User: How does a small protein hold on to a surface where exposed hydrophobic side chains and open backbone groups lie among charged residues? The target is a response regulator from Fretibacterium.

Target sequence: MPRNVFIIDDADFMIDMIRMILEDADYRVVGASTDSVIALSQLRELAVAPKPTAVDIVIVDLHMPKLDGFETVRRLREIFPTAKVLLVTANSSLPVALKARELKIDGFVVKPFEPEVLVEQIARLA

Starting minibinder: MKTIEEIENEFLEEYGLDPDDYVAVVLPQSGDYALFLIYKRVGDDYVLVDTTTLEVDPDFAERLR

Advisor: It has to cover the hydrophobic patches while giving any buried polar group a partner. All structures and outcomes here are computed, with designs judged by predicted interface scores instead of measured affinities. Every residue mentioned from position 84 upward is the target's, and those up to 65 are the binder's. Each design is built on the running best and compared with it.

User: The first design combines Leu27Ser and Pro28Ala in the binder's first strand. Leu27 rests against Ala100, Arg101 and Phe108, while Pro28 grazes Ile105 and Asp106. What happens?

Advisor: It ranks lower than the start, and no reliable bound arrangement emerges. Losing leucine's hydrophobic bulk is a plausible cause, but the two changes cannot be separated.

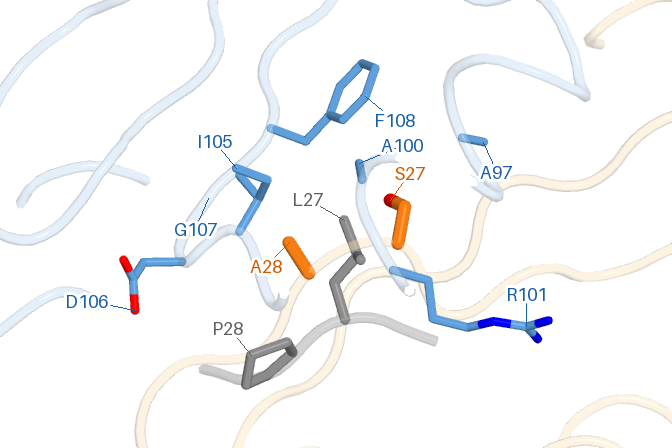
Leu27Ser and Pro28Ala near Ala100, Arg101, Ile105, Asp106 and Phe108, with old side chains gray, new ones orange and target residues blue. In every panel, a dashed line is a polar contact in that particular model; only those that persist from model to model count as bonds in the text.

User: What about Ser30Trp with Tyr39Met? Ser30 hydrogen-bonds to the Arg124 backbone and touches Ala126. Tyr39, in the second strand, bonds to the Ser92 backbone and lies against Ser92, Ser93, Leu94 and Ala97.

Advisor: This scores below the start. Its placement is too uncertain to read contacts from, though both changes remove a hydroxyl that could bond to target backbone.

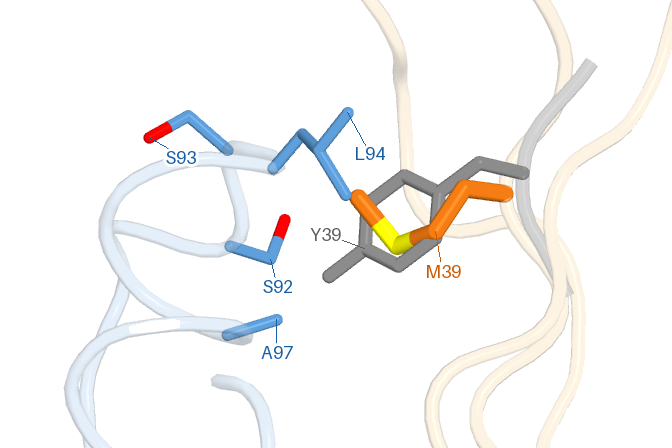
Tyr39Met beside Ser92, Ser93, Leu94 and Ala97.

User: Val25, in the first strand, sits against Ala97, Leu98 and Arg101 of a target helix. How does Val25Met fare?

Advisor: It is inferior by the score, with no dependable docking. A long, flexible side chain may fit this spot less well than compact valine.

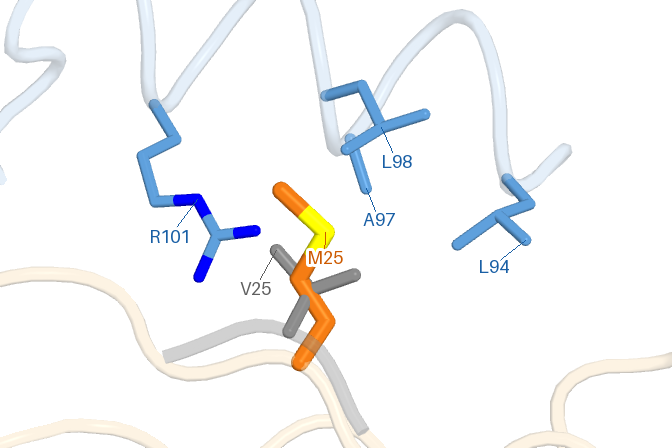
Val25Met with Leu94, Ala97, Leu98 and Arg101.

User: Arg65Glu reverses the charge of the binder's last residue, whose backbone hydrogen-bonds to Lys104. And the result?

Advisor: It is predicted to bind far more tightly and becomes the running best. The backbone bond persists. Gln29 gains a bond to the Asp106 backbone and contact with Leu125, and Leu35 reaches Gln121, while Ser30 leaves Ala126. No new salt bridge appears at Glu65, so the benefit may be broader attraction to a site bearing Lys104, Arg101 and Arg124.

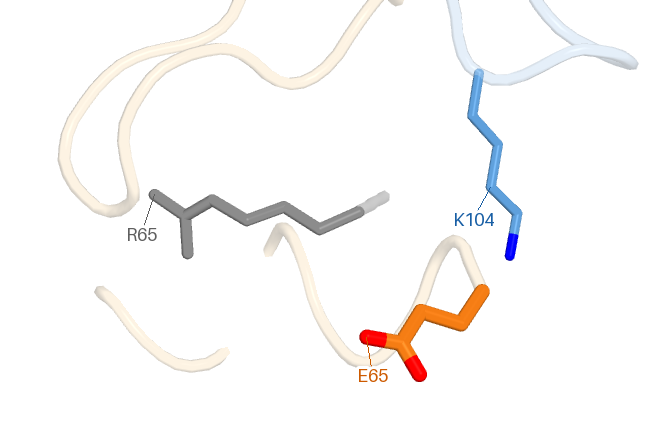
Arg65Glu near Lys104, with the old binder laid onto the new pose.

User: Next come Val25Phe and Gln29Glu. Val25 still meets Ala97, Leu98 and Arg101. Gln29 bonds to Gln121 and the Asp106 backbone and leans on Arg124 and Leu125.

Advisor: The pair ranks far lower, and the model finds no convincing complex. The ring may crowd the helix, and glutamate cannot donate hydrogen bonds as glutamine does. Either could be responsible.

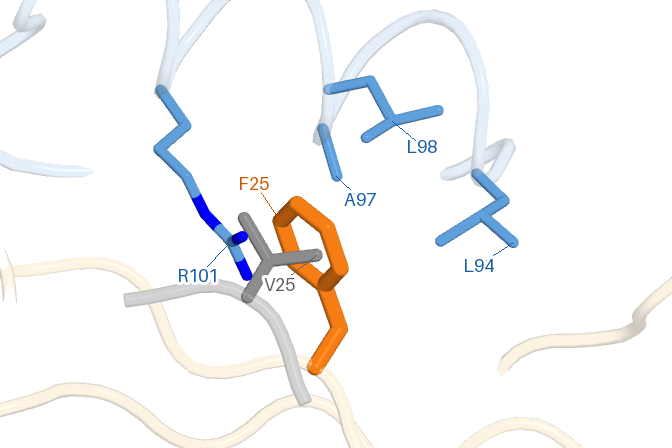
Val25Phe facing Leu94, Ala97, Leu98 and Arg101.

User: Val25Thr keeps the branched shape against those helix residues but swaps a methyl for a hydroxyl. Does that matter?

Advisor: It scores far below the running best. Thr25 retains only Ala97, and the contacts of Ile4 with Arg101, Gln29 with Leu125 and Tyr39 with Ser92 loosen. The position seems to need a nonpolar surface as well as the shape.

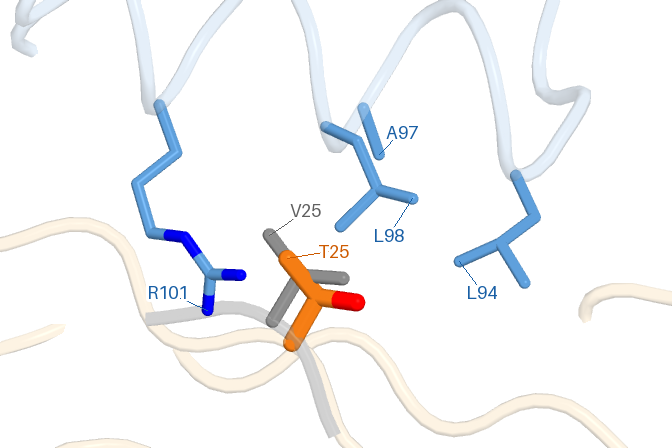
Val25Thr alongside Leu94, Ala97, Leu98 and Arg101.

User: And Glu8Arg with Leu64Gln? Glu8, in the first helix, lies against Arg101 and forms a salt bridge with it. Leu64, in the second helix, just brushes Lys104.

Advisor: Predicted binding is much weaker. Arg8 puts a positive charge next to Arg101, Gln64 still brushes Lys104, and Leu27 and Gln29 slip from Ala100 and Leu125 respectively. Repulsion replacing attraction is the likeliest explanation, although it is not tested alone.

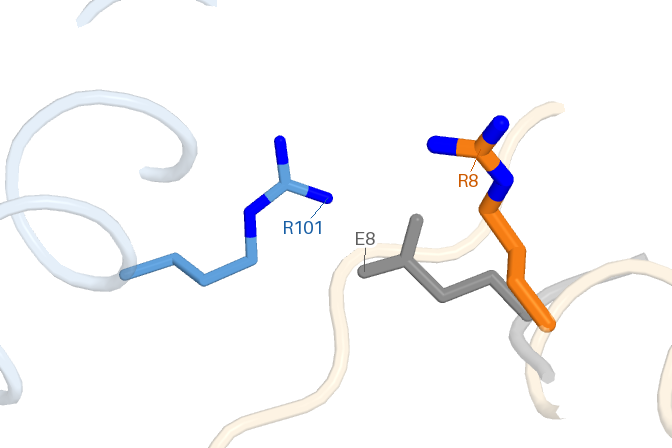
Glu8Arg next to Arg101.

User: Leu35, in the second strand, touches Phe108 and Gln121. What does Leu35Gln do?

Advisor: It scores about level and is not carried forward. Gln35 stays against Phe108 and hydrogen-bonds to that residue's backbone and to Gln121, while Leu27 picks up Gly107. The new bonds may only repay the cost of taking an amide out of water.

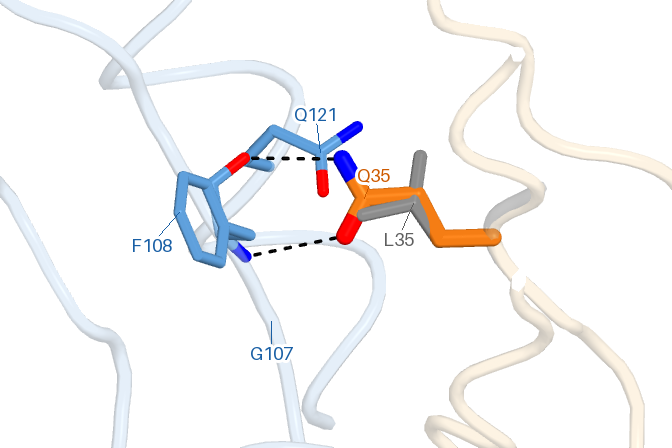
Leu35Gln with Gly107, Phe108 and Gln121.

User: Tyr39 now bonds to the backbones of Ser92 and Ser93, and lies against both, along with Leu94 and Ala97. What if Tyr39Phe removes its hydroxyl?

Advisor: The rank is essentially unchanged, so tyrosine stays. Phe39 loses the bonds and Ser92 but still covers Ser93, Leu94 and Ala97, and Gln29 leaves Leu125. The ring appears to matter more than the hydroxyl.

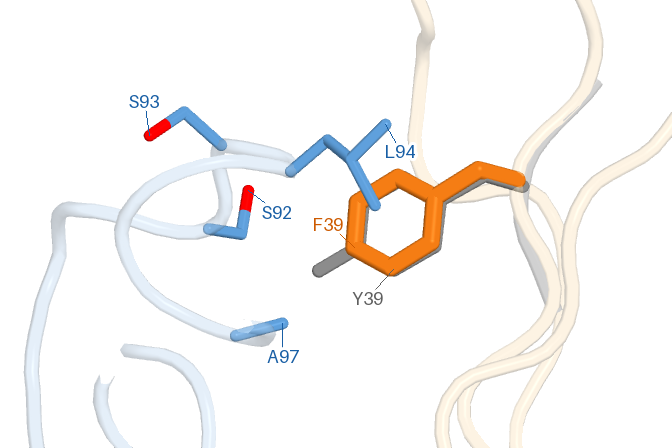
Tyr39Phe against Ser92, Ser93, Leu94 and Ala97.

User: How about Leu64Ile, at the residue that skims Lys104?

Advisor: It is on a par by the score, and leucine remains. Ile64 makes no lasting contact with the target, so that light touch probably contributes little.

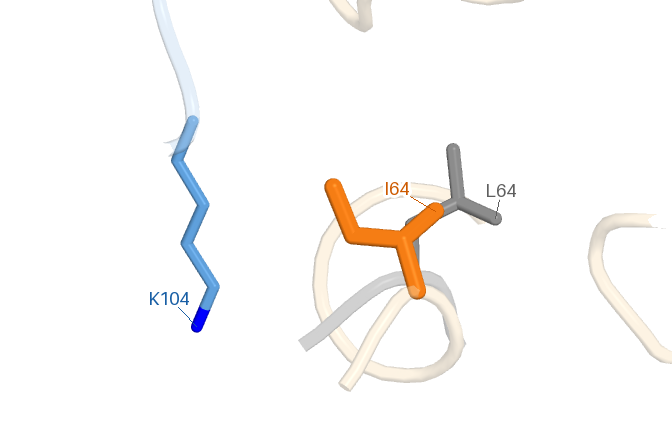
Leu64Ile near Lys104.

User: Ile4, in the first helix, rests on Arg101. What comes of shortening it with Ile4Val?

Advisor: The design ranks about the same and is set aside. Val4 still reaches Arg101, suggesting that the extra carbon is dispensable.

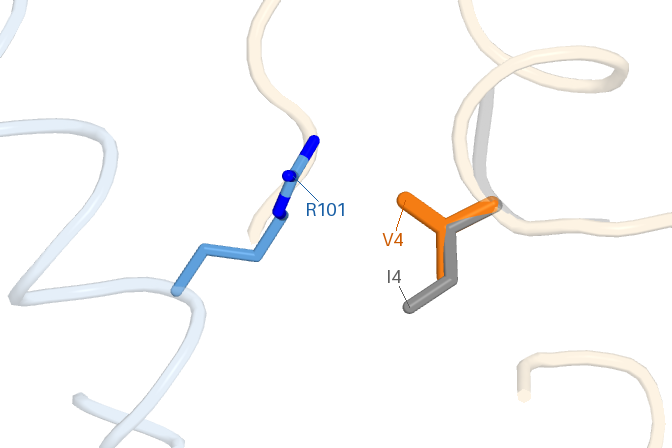
Ile4Val beside Arg101.

User: What does Val25Phe do by itself, where valine meets Ala97, Leu98 and Arg101?

Advisor: It is far inferior by the score. Phe25 keeps those partners and adds Leu94, and the Val26 backbone bonds to Arg101. However, Leu37 loses Phe108, Gln29 loses Leu125, and Tyr39 no longer rests on Ser92. The ring seems to wedge the surfaces apart, and it could account for the earlier loss with Gln29Glu.

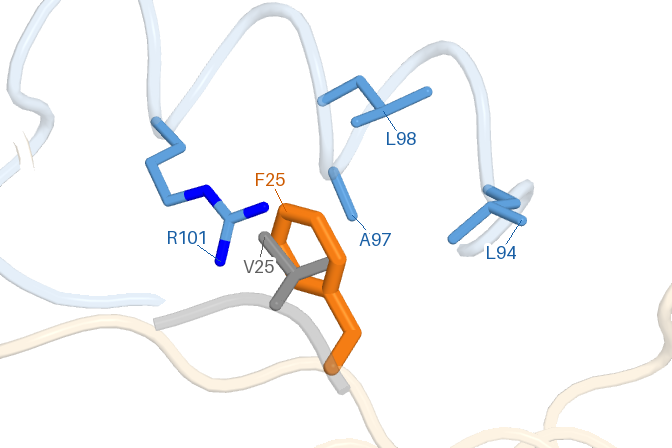
Val25Phe among Leu94, Ala97, Leu98 and Arg101.

User: Gly31 sits in a binder loop with no steady partner on the target. What follows from Gly31Asp?

Advisor: This ranks higher and becomes the running best, alongside Glu65. Asp31 has no steady partner either. Gln29 gains a backbone hydrogen bond with Lys84, while Ser30 loses its backbone-to-backbone bond with Arg124. The contacts leave the gain unexplained, though a stiffer loop or added negative charge might help.

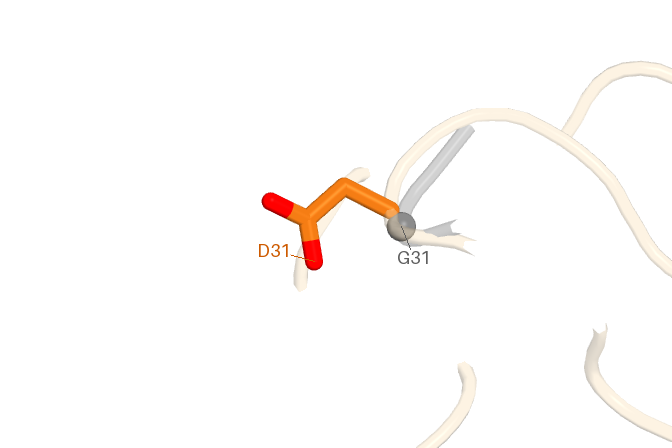
Gly31Asp, with no target residue close enough to be drawn.

User: How do Ser30Trp and Tyr39Met fare on this background? Ser30 bonds to the Arg124 backbone, and Tyr39 bonds to the Ser92 and Ser93 backbones while covering Leu94 and Ala97.

Advisor: They score far below the running best. Trp30 trades its bond for contact with Leu125, and Met39 touches Ser93, Leu94 and Ala97 without bonding. Leu48 gains Phe108, but Val23 loses Leu94, Leu27 loses Phe108, and Gln29 loses Lys84. Since Phe39 manages without a hydroxyl, bulk at 30 or the missing ring at 39 is the more likely cause.

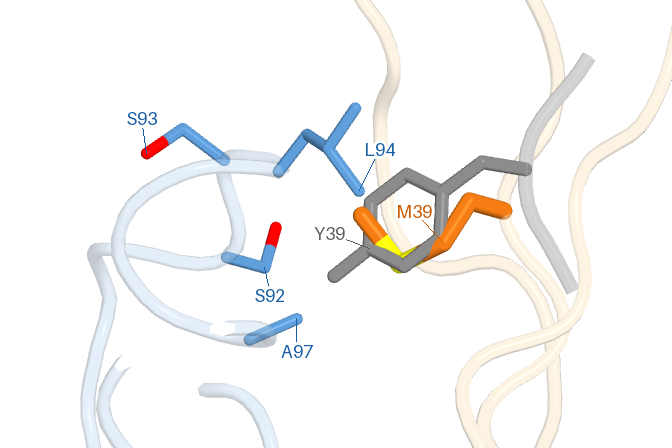
Tyr39Met near Ser92, Ser93, Leu94 and Ala97.

User: With Asp31 present, Leu35 touches Gly107, Phe108 and Gln121. What does Leu35Gln give here?

Advisor: The score again hardly moves, and leucine stays. Gln35 bonds to Gln121 and the Phe108 backbone, while Gln29 loses its bond to Asp106. This position apparently accepts either packing or hydrogen bonding.

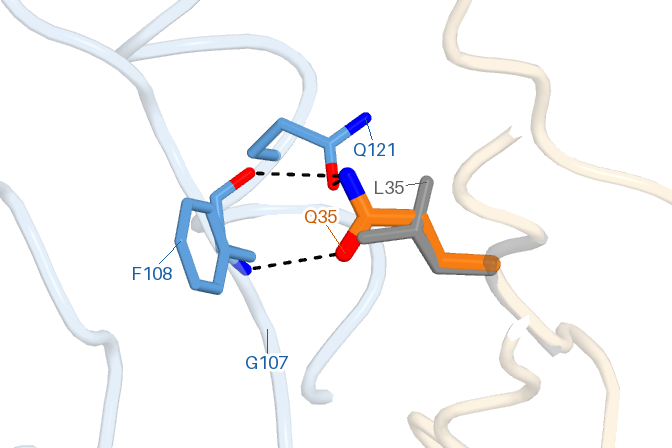
Leu35Gln beside Gly107, Phe108 and Gln121.

User: Suppose Leu35Gln, at that same spot, is joined by Gln29Pro. Gln29 bonds to Lys84, Asp106 and Gln121 and lies against Arg124 and Leu125.

Advisor: The design is predicted to bind more weakly. Pro29 merely grazes Arg124, and Gln35 keeps Phe108 without bonding to Gln121. Leu27 shifts from Phe108 to Asp106, Pro28 meets Lys104 and Ile105, Val25 loses Leu98, and Thr53 loses Arg124. Leu35Gln alone is neutral, which points to proline, a residue with neither a backbone NH nor a polar side chain.

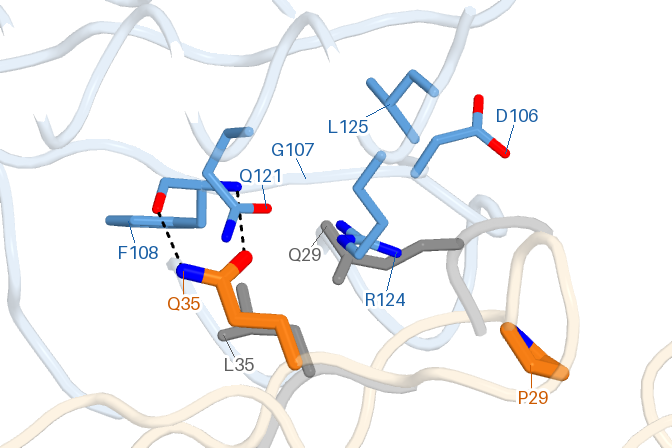
Gln29Pro and Leu35Gln with Asp106, Gly107, Phe108, Gln121, Arg124 and Leu125.

User: Leu48, in the third strand, rests on Ser92. What about Leu48Glu?

Advisor: It ranks lower. Glu48 hydrogen-bonds to Ser92, but Tyr39 loses its bond to the Ser93 backbone. A carboxylate is costly to pull out of water, and a serine may not compensate, so extra negative charge does not help everywhere.

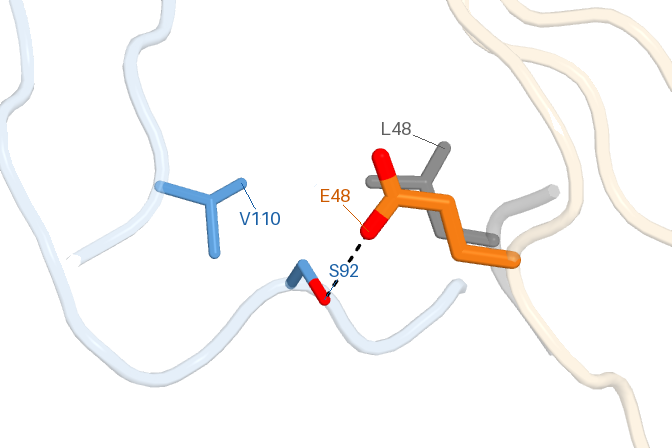
Leu48Glu near Ser92 and Val110.

User: Now Ser30Tyr and Tyr39Trp replace the serine bonded to the Arg124 backbone and the tyrosine spanning Ser92, Ser93, Leu94 and Ala97. How do they compare?

Advisor: The pair is much inferior by the score. Tyr30 bonds backbone to backbone with Arg124 and touches Leu125 and Ala126. Trp39 keeps much of the old packing and the Ser92 bond, but not the Ser93 bond. Leu27 loses Ala100, and Gln29 loses Lys84 and Leu125. The larger residues may displace the first strand, though neither is tested separately.

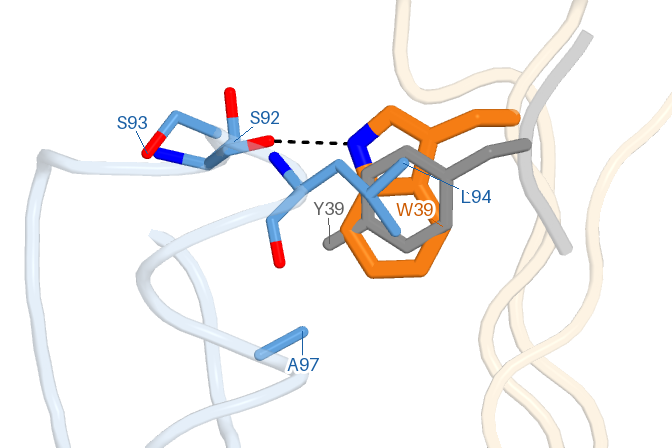
Tyr39Trp with Ser92, Ser93, Leu94 and Ala97.

User: And Pro28Leu with Gln29Asn? Pro28 lightly touches Ile105 and Asp106. Gln29 bonds to Lys84, Asp106 and Gln121 and contacts Arg124 and Leu125.

Advisor: This scores above the running best and takes its place. Leu28 only skims Asp106, and Asn29 preserves all of glutamine's partners, while Leu35 and Thr53 lose contact with Gln121. A shorter amide may make the same bonds with less flexibility to give up, or removing proline may relax the strand. The contacts do not settle which.

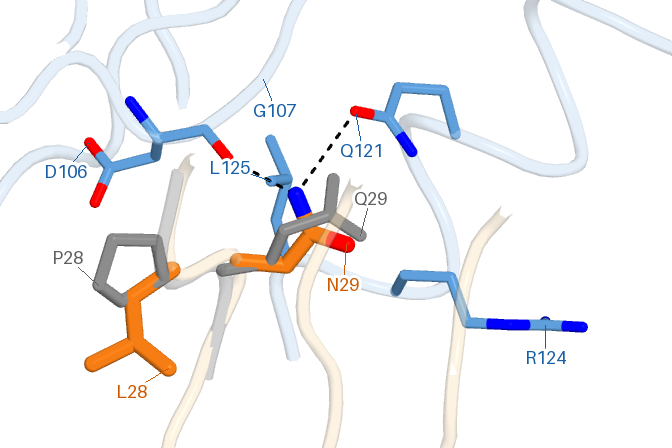
Pro28Leu and Gln29Asn near Asp106, Gly107, Gln121, Arg124 and Leu125.

User: Which design is best overall?

Advisor: That last one, which carries Pro28Leu, Gln29Asn, Gly31Asp and Arg65Glu. It ranks far higher than the start, and its interface is predicted with confidence.

Final sequence: MKTIEEIENEFLEEYGLDPDDYVAVVLLNSDDYALFLIYKRVGDDYVLVDTTTLEVDPDFAERLE

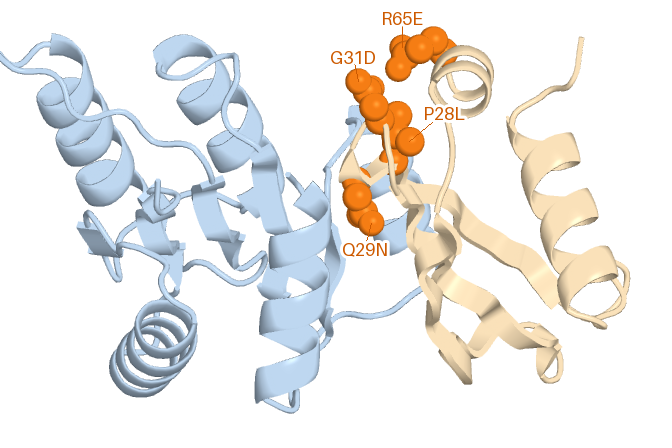
The final complex, with the target pale blue, the binder pale orange and side chains that differ from the start as orange spheres.

User: So what does this target want from a binder?

Advisor: The predictions favor a closely fitting hydrophobic sheet against Leu94, Ala97, Leu98 and Phe108. Position 25 needs compact, nonpolar valine, since methionine, phenylalanine and threonine all rank lower. Leu27 and Leu37 cover Phe108, tyrosine or phenylalanine serves at 39, and leucine is preferred to glutamate at 48.

Around that core, they favor a neutral amide at 29, reaching Asp106 and Gln121, and acidic residues at 8, facing Arg101, and at 31 and 65. Positions 4, 35 and 64 tolerate the substitutions tried on their own. Proline at 29, large aromatics at 30 and positive charge near Arg101 look best avoided, although that evidence comes from paired changes. New local contacts tend not to pay when they unsettle the rest of the interface.